# Interface mutations in a minibinder against a Brix domain protein

The target is the probable Brix domain-containing ribosomal biogenesis protein from Methanobrevibacter.

Target sequence: MLISTSRKPSQKTRKFCKNLAHATGSISVNRGKMNMRELLIKALEVEEYNLAIVNEIKGNPSRISFYSNKGKLLLTLIIGASEEKEKMNIAPSQLKIVSEVKELNILSEILDMDLVDNAESNYILISEDEDSLANINFINKFGDMNNFKINVKKILEVSND

Starting minibinder sequence: DEDWSDEELEERFGKAYGNNPESFSENPFLAFLALSIREFFDENGVTSPDRRERRRLAAKVSSEAFRRKVAESEREWNENPPEGLRLVVREMQ

The predicted pose of the binder on its target:
């Protein structure tokens, strides 16, 4: 996945994108002056199938929009930012997804990761949350939960096509 | 937009805000370009079924050669768009 931002992102948003890229084996690029077309061409250049755009509210990463590398909207999430970590002890190429939230199962295709019923280590856990739609946690190679967490508040409805 | 509350964000982006993902559909030119770039990478030996290996191989291809291919594909599109995509281009203009 190629990850970028709105223009003039905060340090929090930059750090969030680096953590997401590191955890998922994705590529994070600075937005600069690139428009959406230029970002999608960049995704083609680096053999990434999807583009993720992170938008912020008051300097906090608050929305992630996922596009195909042909510009089709796939998914939009309203999120809460999490604390960053420098070392994740994750093997992104071997990540699997364990999901309790069916509406987020599309992340298996977006991230190119197998959706499995259970795992002991090195996986993404998408779990139900009492106060929001879901939590996305990262379980490392040793079975320990990483402090990098994404709280999913809502999925925005996608208009047709 | 960047200073909106969660409630304002939901209201605006859940109801088709201009830069909302809802304003983006599959782009016919990007679909054409994806096919052209696949061909270009195949010709340059970027052919592994493993995504990580393809990405590694793609990183060795000249950025100048890639930009030339993009410019060539844009010219081809503008001069003689594929017949199946002509109607879509007309409707989007």

All structures and binding outcomes described here are computed predictions, not measurements.

## Helix 2 and the preceding loop

Step 1 combines L33I and A34Q in binder helix 2 and gives a poorer predicted binder. In the parent sequence, L33 rests against target I41 and L44, and A34 against target K70. The variant cannot be placed reliably, and this step alone cannot separate the two mutations. The starting design remains the parent sequence.

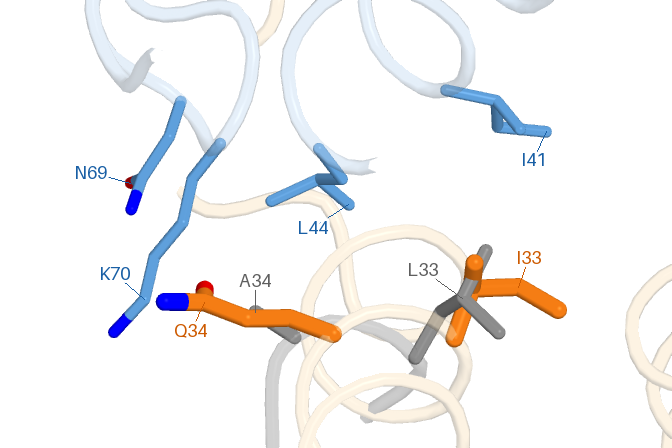
Binder mutations L33I and A34Q, with old side chains in gray, new ones in orange, and target I41, L44, N69 and K70 in blue. In every panel, a dashed line is a polar contact in that particular model; only those that persist from model to model count as bonds in the text.

Step 2, N20D with N27Q in the loop, leaves predicted affinity about the same. Binder D20 gains a hydrogen bond to target Y67, while Q27 loses the backbone hydrogen bond that N27 makes with target K70. The pose shifts, adding contacts near the binder's N-terminus but parting binder E26 from target K70. Gains and losses may cancel, and neither mutation is kept.

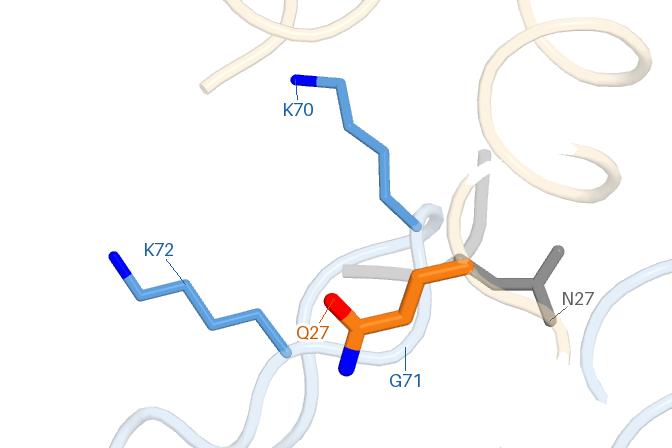
Binder N27Q beside target K70, G71 and K72.

In step 3, the loop mutation E22L is inferior by the score and is dropped. Binder E22 has no consistent partner and the variant has no dependable pose, so the contacts do not explain the decline.

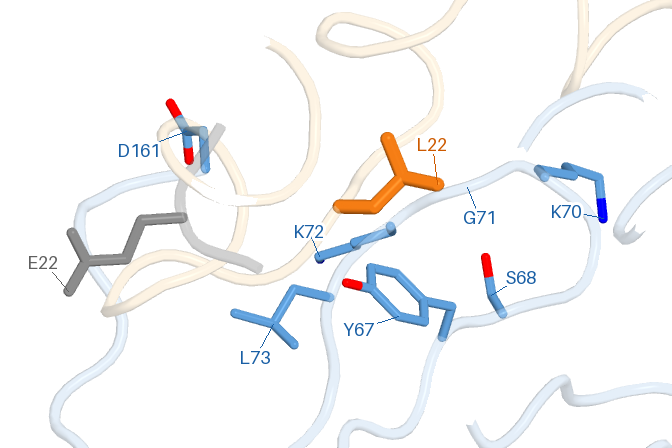
E22L overlaid on the parent pose, with target Y67, S68, K70, G71, K72, L73 and D161.

Step 4 pairs E22A with R38M, and predicted affinity is much lower. Binder R38, in helix 2, forms a salt bridge with target E47 that neutral methionine cannot replace. That loss is a plausible cause, but the variant's placement is uncertain and E22A may contribute. Both are discarded.

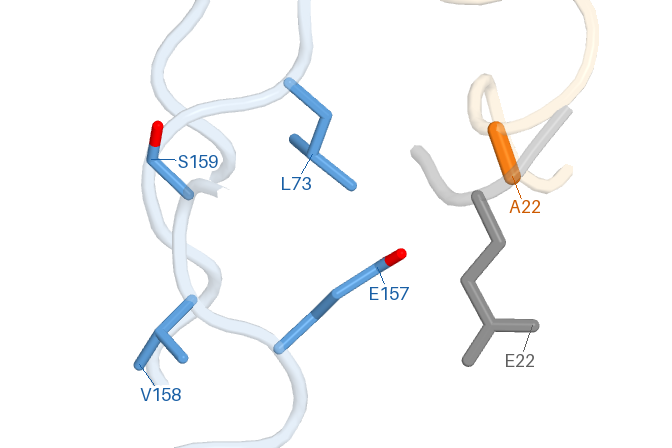
E22A with target L73, E157, V158 and S159.

F41Y, in step 5, is about level with the parent sequence by the score and is not adopted. This helix 2 ring lies against target E45 and E47 in both versions, and tyrosine adds a hydrogen bond to the E45 backbone as the pose shifts. Either aromatic residue appears acceptable, with no evident benefit from the extra bond.

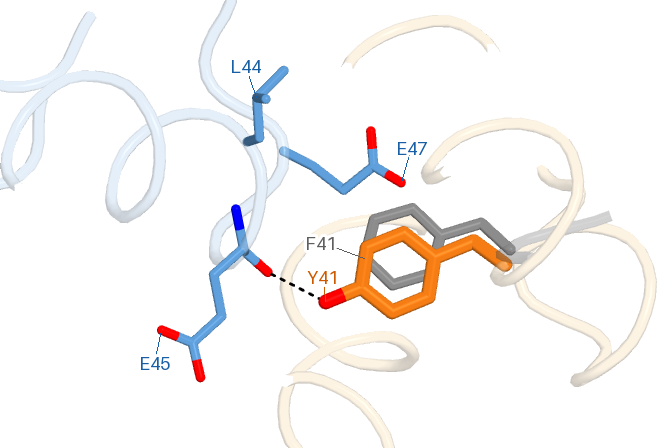
F41Y with target L44, E45 and E47.

Step 6 introduces A31M in helix 2, yielding a poorer predicted binder. Alanine only grazes target K70, whereas methionine presses against it and the binder moves. The longer side chain may disturb the seating of the helix, and alanine is retained.

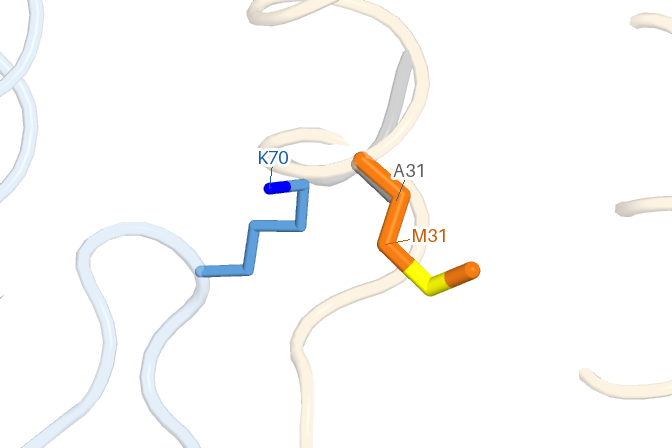
A31M next to target K70.

With L33I alone in step 7, predicted affinity is lower, and leucine stays. Its contacts with target I41 and L44 give way to an unreliable pose. Isoleucine is similarly hydrophobic but branches closer to the backbone, which suggests that shape matters on this patch. This mutation could account for step 1 without any effect from A34Q.

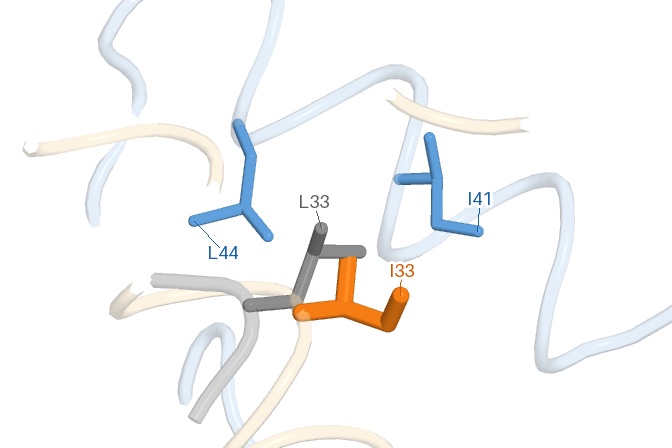
L33I with target I41 and L44.

## The N-terminal segment

Step 8 makes the loop mutation G14L, which is inferior by the score and is set aside. Binder G14 has no stable target contact, and no reliable complex emerges for the variant. The loop may need glycine's backbone freedom, although the contacts offer no evidence on this.

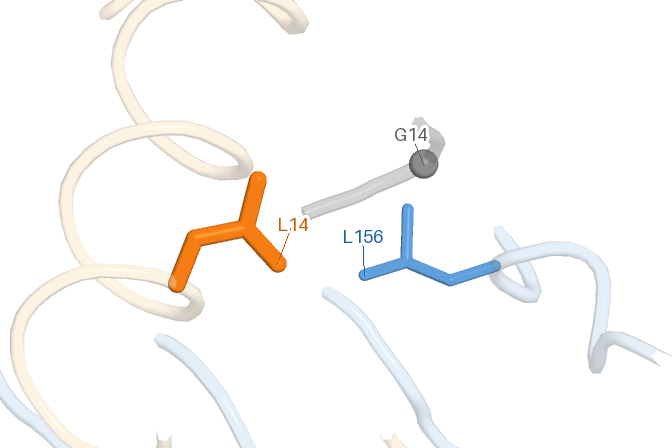
G14L superposed on the parent pose, with target L156.

E2I and D3A together, in step 9, make a much poorer predicted binder, and neither is kept. Binder E2 only brushes target R7 and E56, D3 has no regular partner, and the variant's position is unresolved. Removing two negative charges could alter the electrostatics, but such sparse contacts do not explain so large a drop.

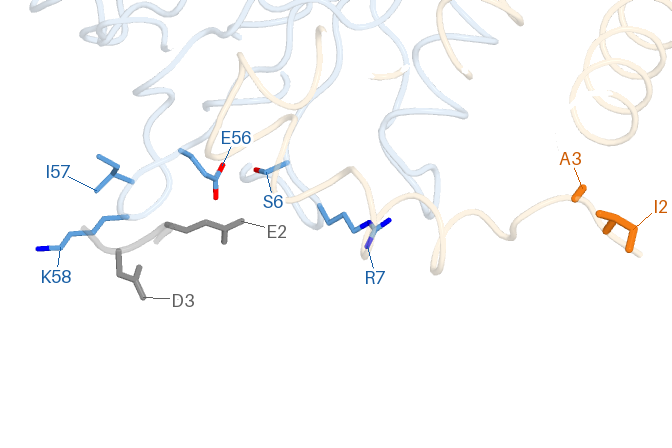
E2I and D3A overlaid on the parent pose, with target S6, R7, E56, I57 and K58.

Step 10 combines E10F in helix 1 with F41Y, and predicted affinity is lower. Binder E10 makes only glancing contact with target L156, and neither new ring can be located with confidence. Because F41Y alone changes little, E10F or the combination is the likelier cause. The parent sequence is unchanged.

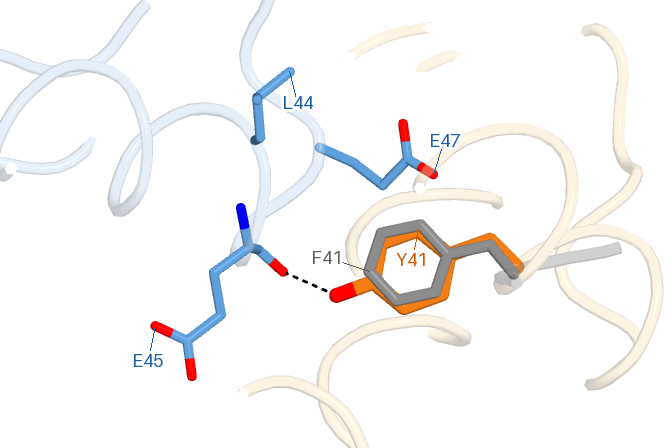
The F41Y mutation near target L44, E45 and E47.

## Helices 3 and 4

In step 11, R54Y in helix 3 is far inferior by the score and is rejected. Binder R54 hydrogen-bonds to target Y49, close to the acidic target residue E47, while the variant has no trustworthy pose. A flexible, positively charged side chain probably suits this site better than a neutral ring.

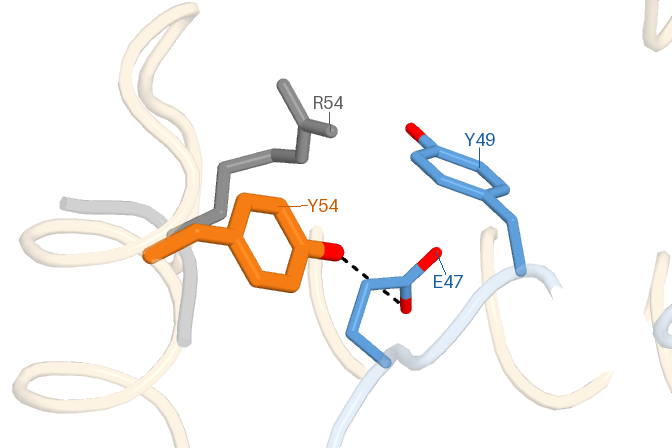
R54Y with target E47 and Y49.

Step 12 places F66D in helix 4, and predicted affinity is much lower. Binder F66 covers target I41 and E45, and the variant cannot be positioned reliably. Aspartate removes a broad nonpolar surface and would bring a negative charge near target E45, either of which could be costly. Phenylalanine is retained.

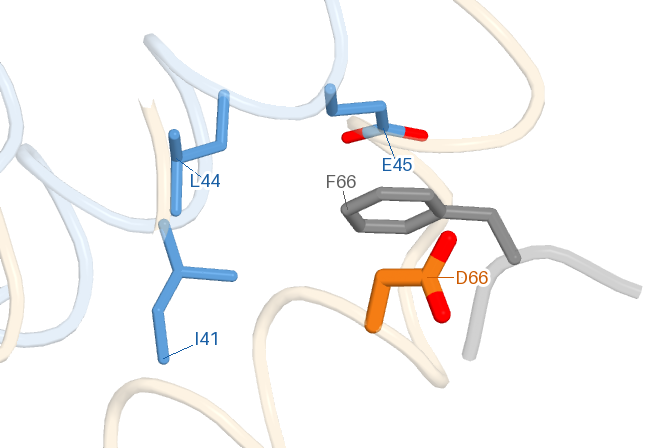
F66D laid over the parent pose, with target I41, L44 and E45.

## Helices 2, 5 and 3

Step 13, L30M in helix 2, gives a much better predicted binder. Leucine contacts target L40 and K70; methionine keeps both and also reaches target I41 and L44. Its flexible, unbranched chain may fit this hydrophobic helix face more closely. The pose also shifts, so that binder E2 makes a backbone hydrogen bond with target K153, binder W4 meets target I57, and binder D6 forms a salt bridge with target K154. The L30M variant becomes the parent sequence.

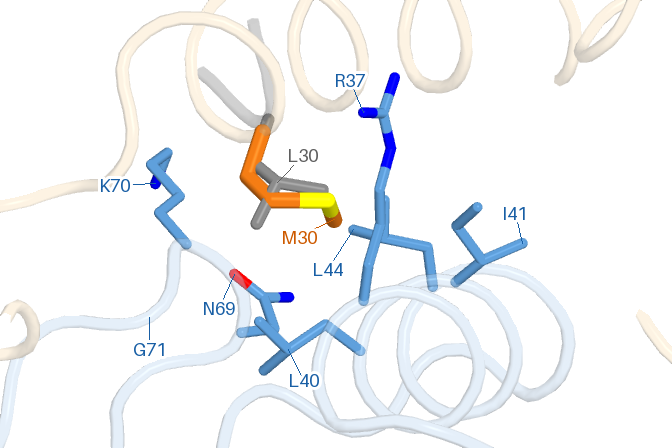
L30M among target R37, L40, I41, L44, N69, K70 and G71.

G84L in helix 5, tested in step 14, is far inferior to this parent sequence by the score and is dropped. Neither residue holds a steady target contact, yet the binder moves and loses the new interactions of its E2, W4 and D6. The effect is presumably indirect, perhaps through the binder's own packing.

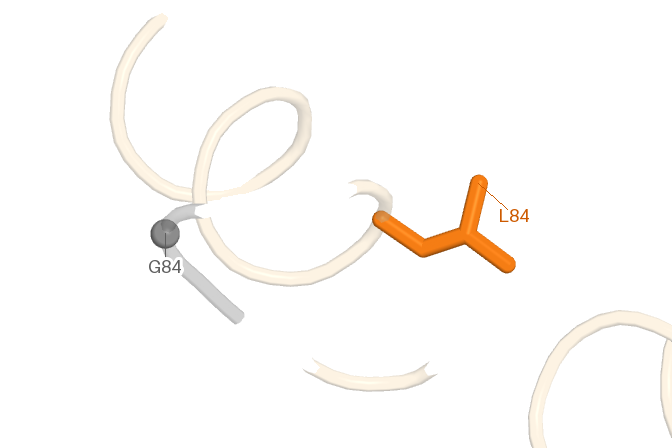
G84L with the parent binder overlaid on the new pose and no target residue near enough to draw.

In step 15, R51F in helix 3 sharply lowers predicted affinity. Binder R51 lies against target Y49 and forms a salt bridge with target D112. Phenylalanine touches target E47 and Y49 but cannot pair charges, and the altered pose also loses contacts made by binder E2 and L9. Aromatic packing seems a poor substitute for positive charge on this acidic surface, so arginine stays.

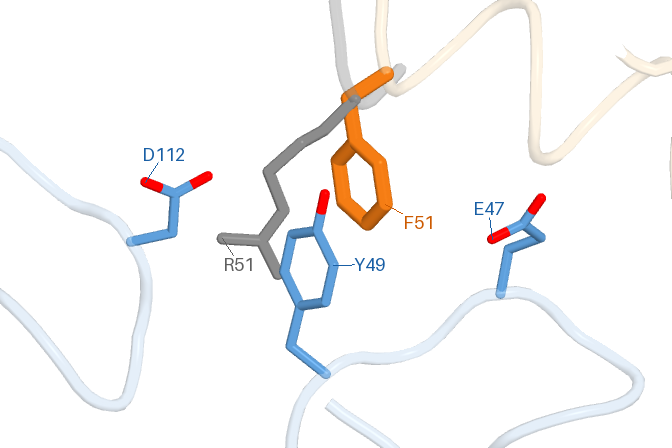
R51F with target E47, Y49 and D112.

## The loop and helix 2 around target K70

Step 16 combines the loop mutations E22L and F24R, and the result is superior by the score. Where binder E22 has no steady partner, L22 nestles against target M36, L40, Y67 and G71. Binder F24 only skims target K72, S159 and N160, whereas R24 hydrogen-bonds to the backbone of target E157 and contacts V158. In the shifted pose, binder P21 meets target M36, R37 and L40, while the interactions of binder E2, W4 and D6 are lost.

Burying nonpolar loop residues may help, but E22L alone is unfavorable in step 3. Any benefit from leucine therefore seems to depend on R24, M30 or both, and F24R is not tested separately. Both mutations join L30M in the parent sequence.

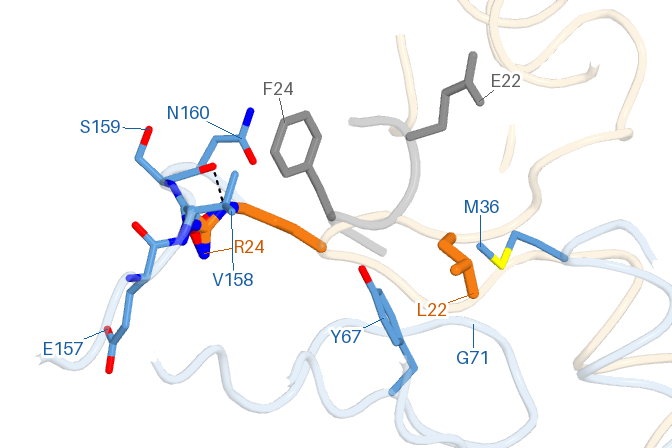
E22L and F24R with target M36, Y67, G71, E157, V158, S159 and N160.

A31F, in step 17, produces a much poorer predicted binder and is not kept. The helix 2 ring leans on target K70, which alanine scarcely reaches. As the pose changes, binder W4 meets target M36, but binder P21 loses target M36, R37 and L40. Together with A31M, this suggests that bulk here displaces the binder.

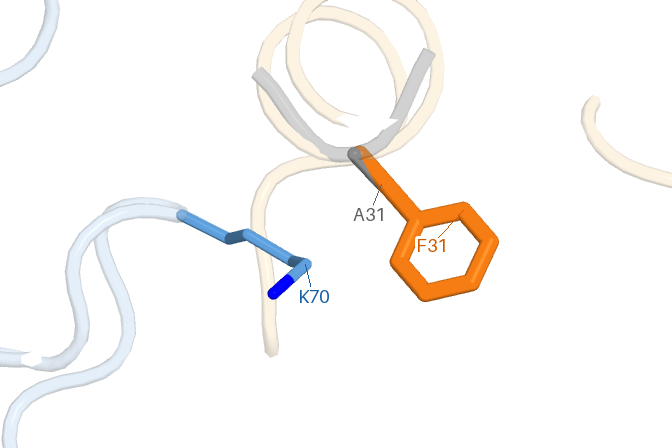
A31F beside target K70.

Step 18 introduces A34E in helix 2, and predicted affinity is far lower. Alanine simply rests on target K70, while glutamate forms a salt bridge with it, hydrogen-bonds to target N69 and touches target L44. The binder shifts and gains packing through its M30, A31 and F66, but its P21 again loses hold. That loss, or the cost of partly burying a charge, may outweigh the added contacts. The mutation is discarded.

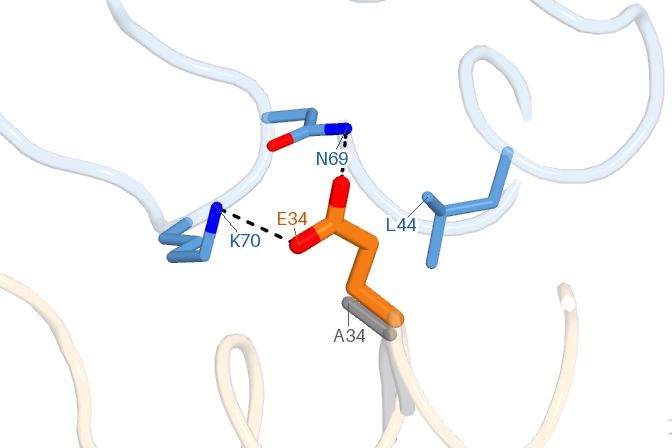
A34E with target L44, N69 and K70.

## The whole interface

The best design carries E22L, F24R and L30M. It is a much better predicted binder than the starting design, and its interface is modelled with confidence.

Final minibinder sequence: DEDWSDEELEERFGKAYGNNPLSRSENPFMAFLALSIREFFDENGVTSPDRRERRRLAAKVSSEAFRRKVAESEREWNENPPEGLRLVVREMQ

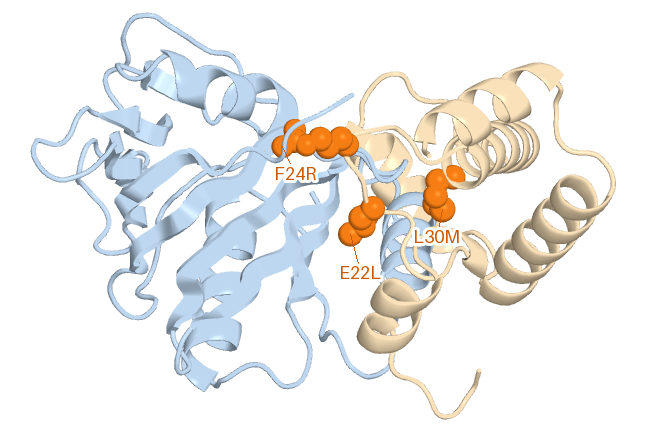
The final complex, with the target in pale blue, the binder in pale orange and the side chains of E22L, F24R and L30M as orange spheres.

The predictions favor well-fitted nonpolar side chains over the target helix bearing M36, L40, I41 and L44. Binder P21, L22, M30, L33, I37, F66 and V70 provide this cover. Methionine at 30 gives the clearest single gain, leucine is preferred to isoleucine at 33, and position 41 accepts phenylalanine or tyrosine. In the binder loop, L22 is favored only in the company of R24 and M30, while S23 and N27 make backbone hydrogen bonds to the target loop spanning K70 to L73.

Opposite target E47, E48, Y49 and D112, the predictions favor arginine at binder positions 51 and 54, with binder R55 adding a salt bridge to target E48. They disfavor aromatic replacements at 51 and 54, acidic residues at 34 and 66, bulk at 31, and leucine in place of binder G14 or G84. Beside target K70, alanine at binder positions 31 and 34 is preferred even to larger side chains that make more contacts.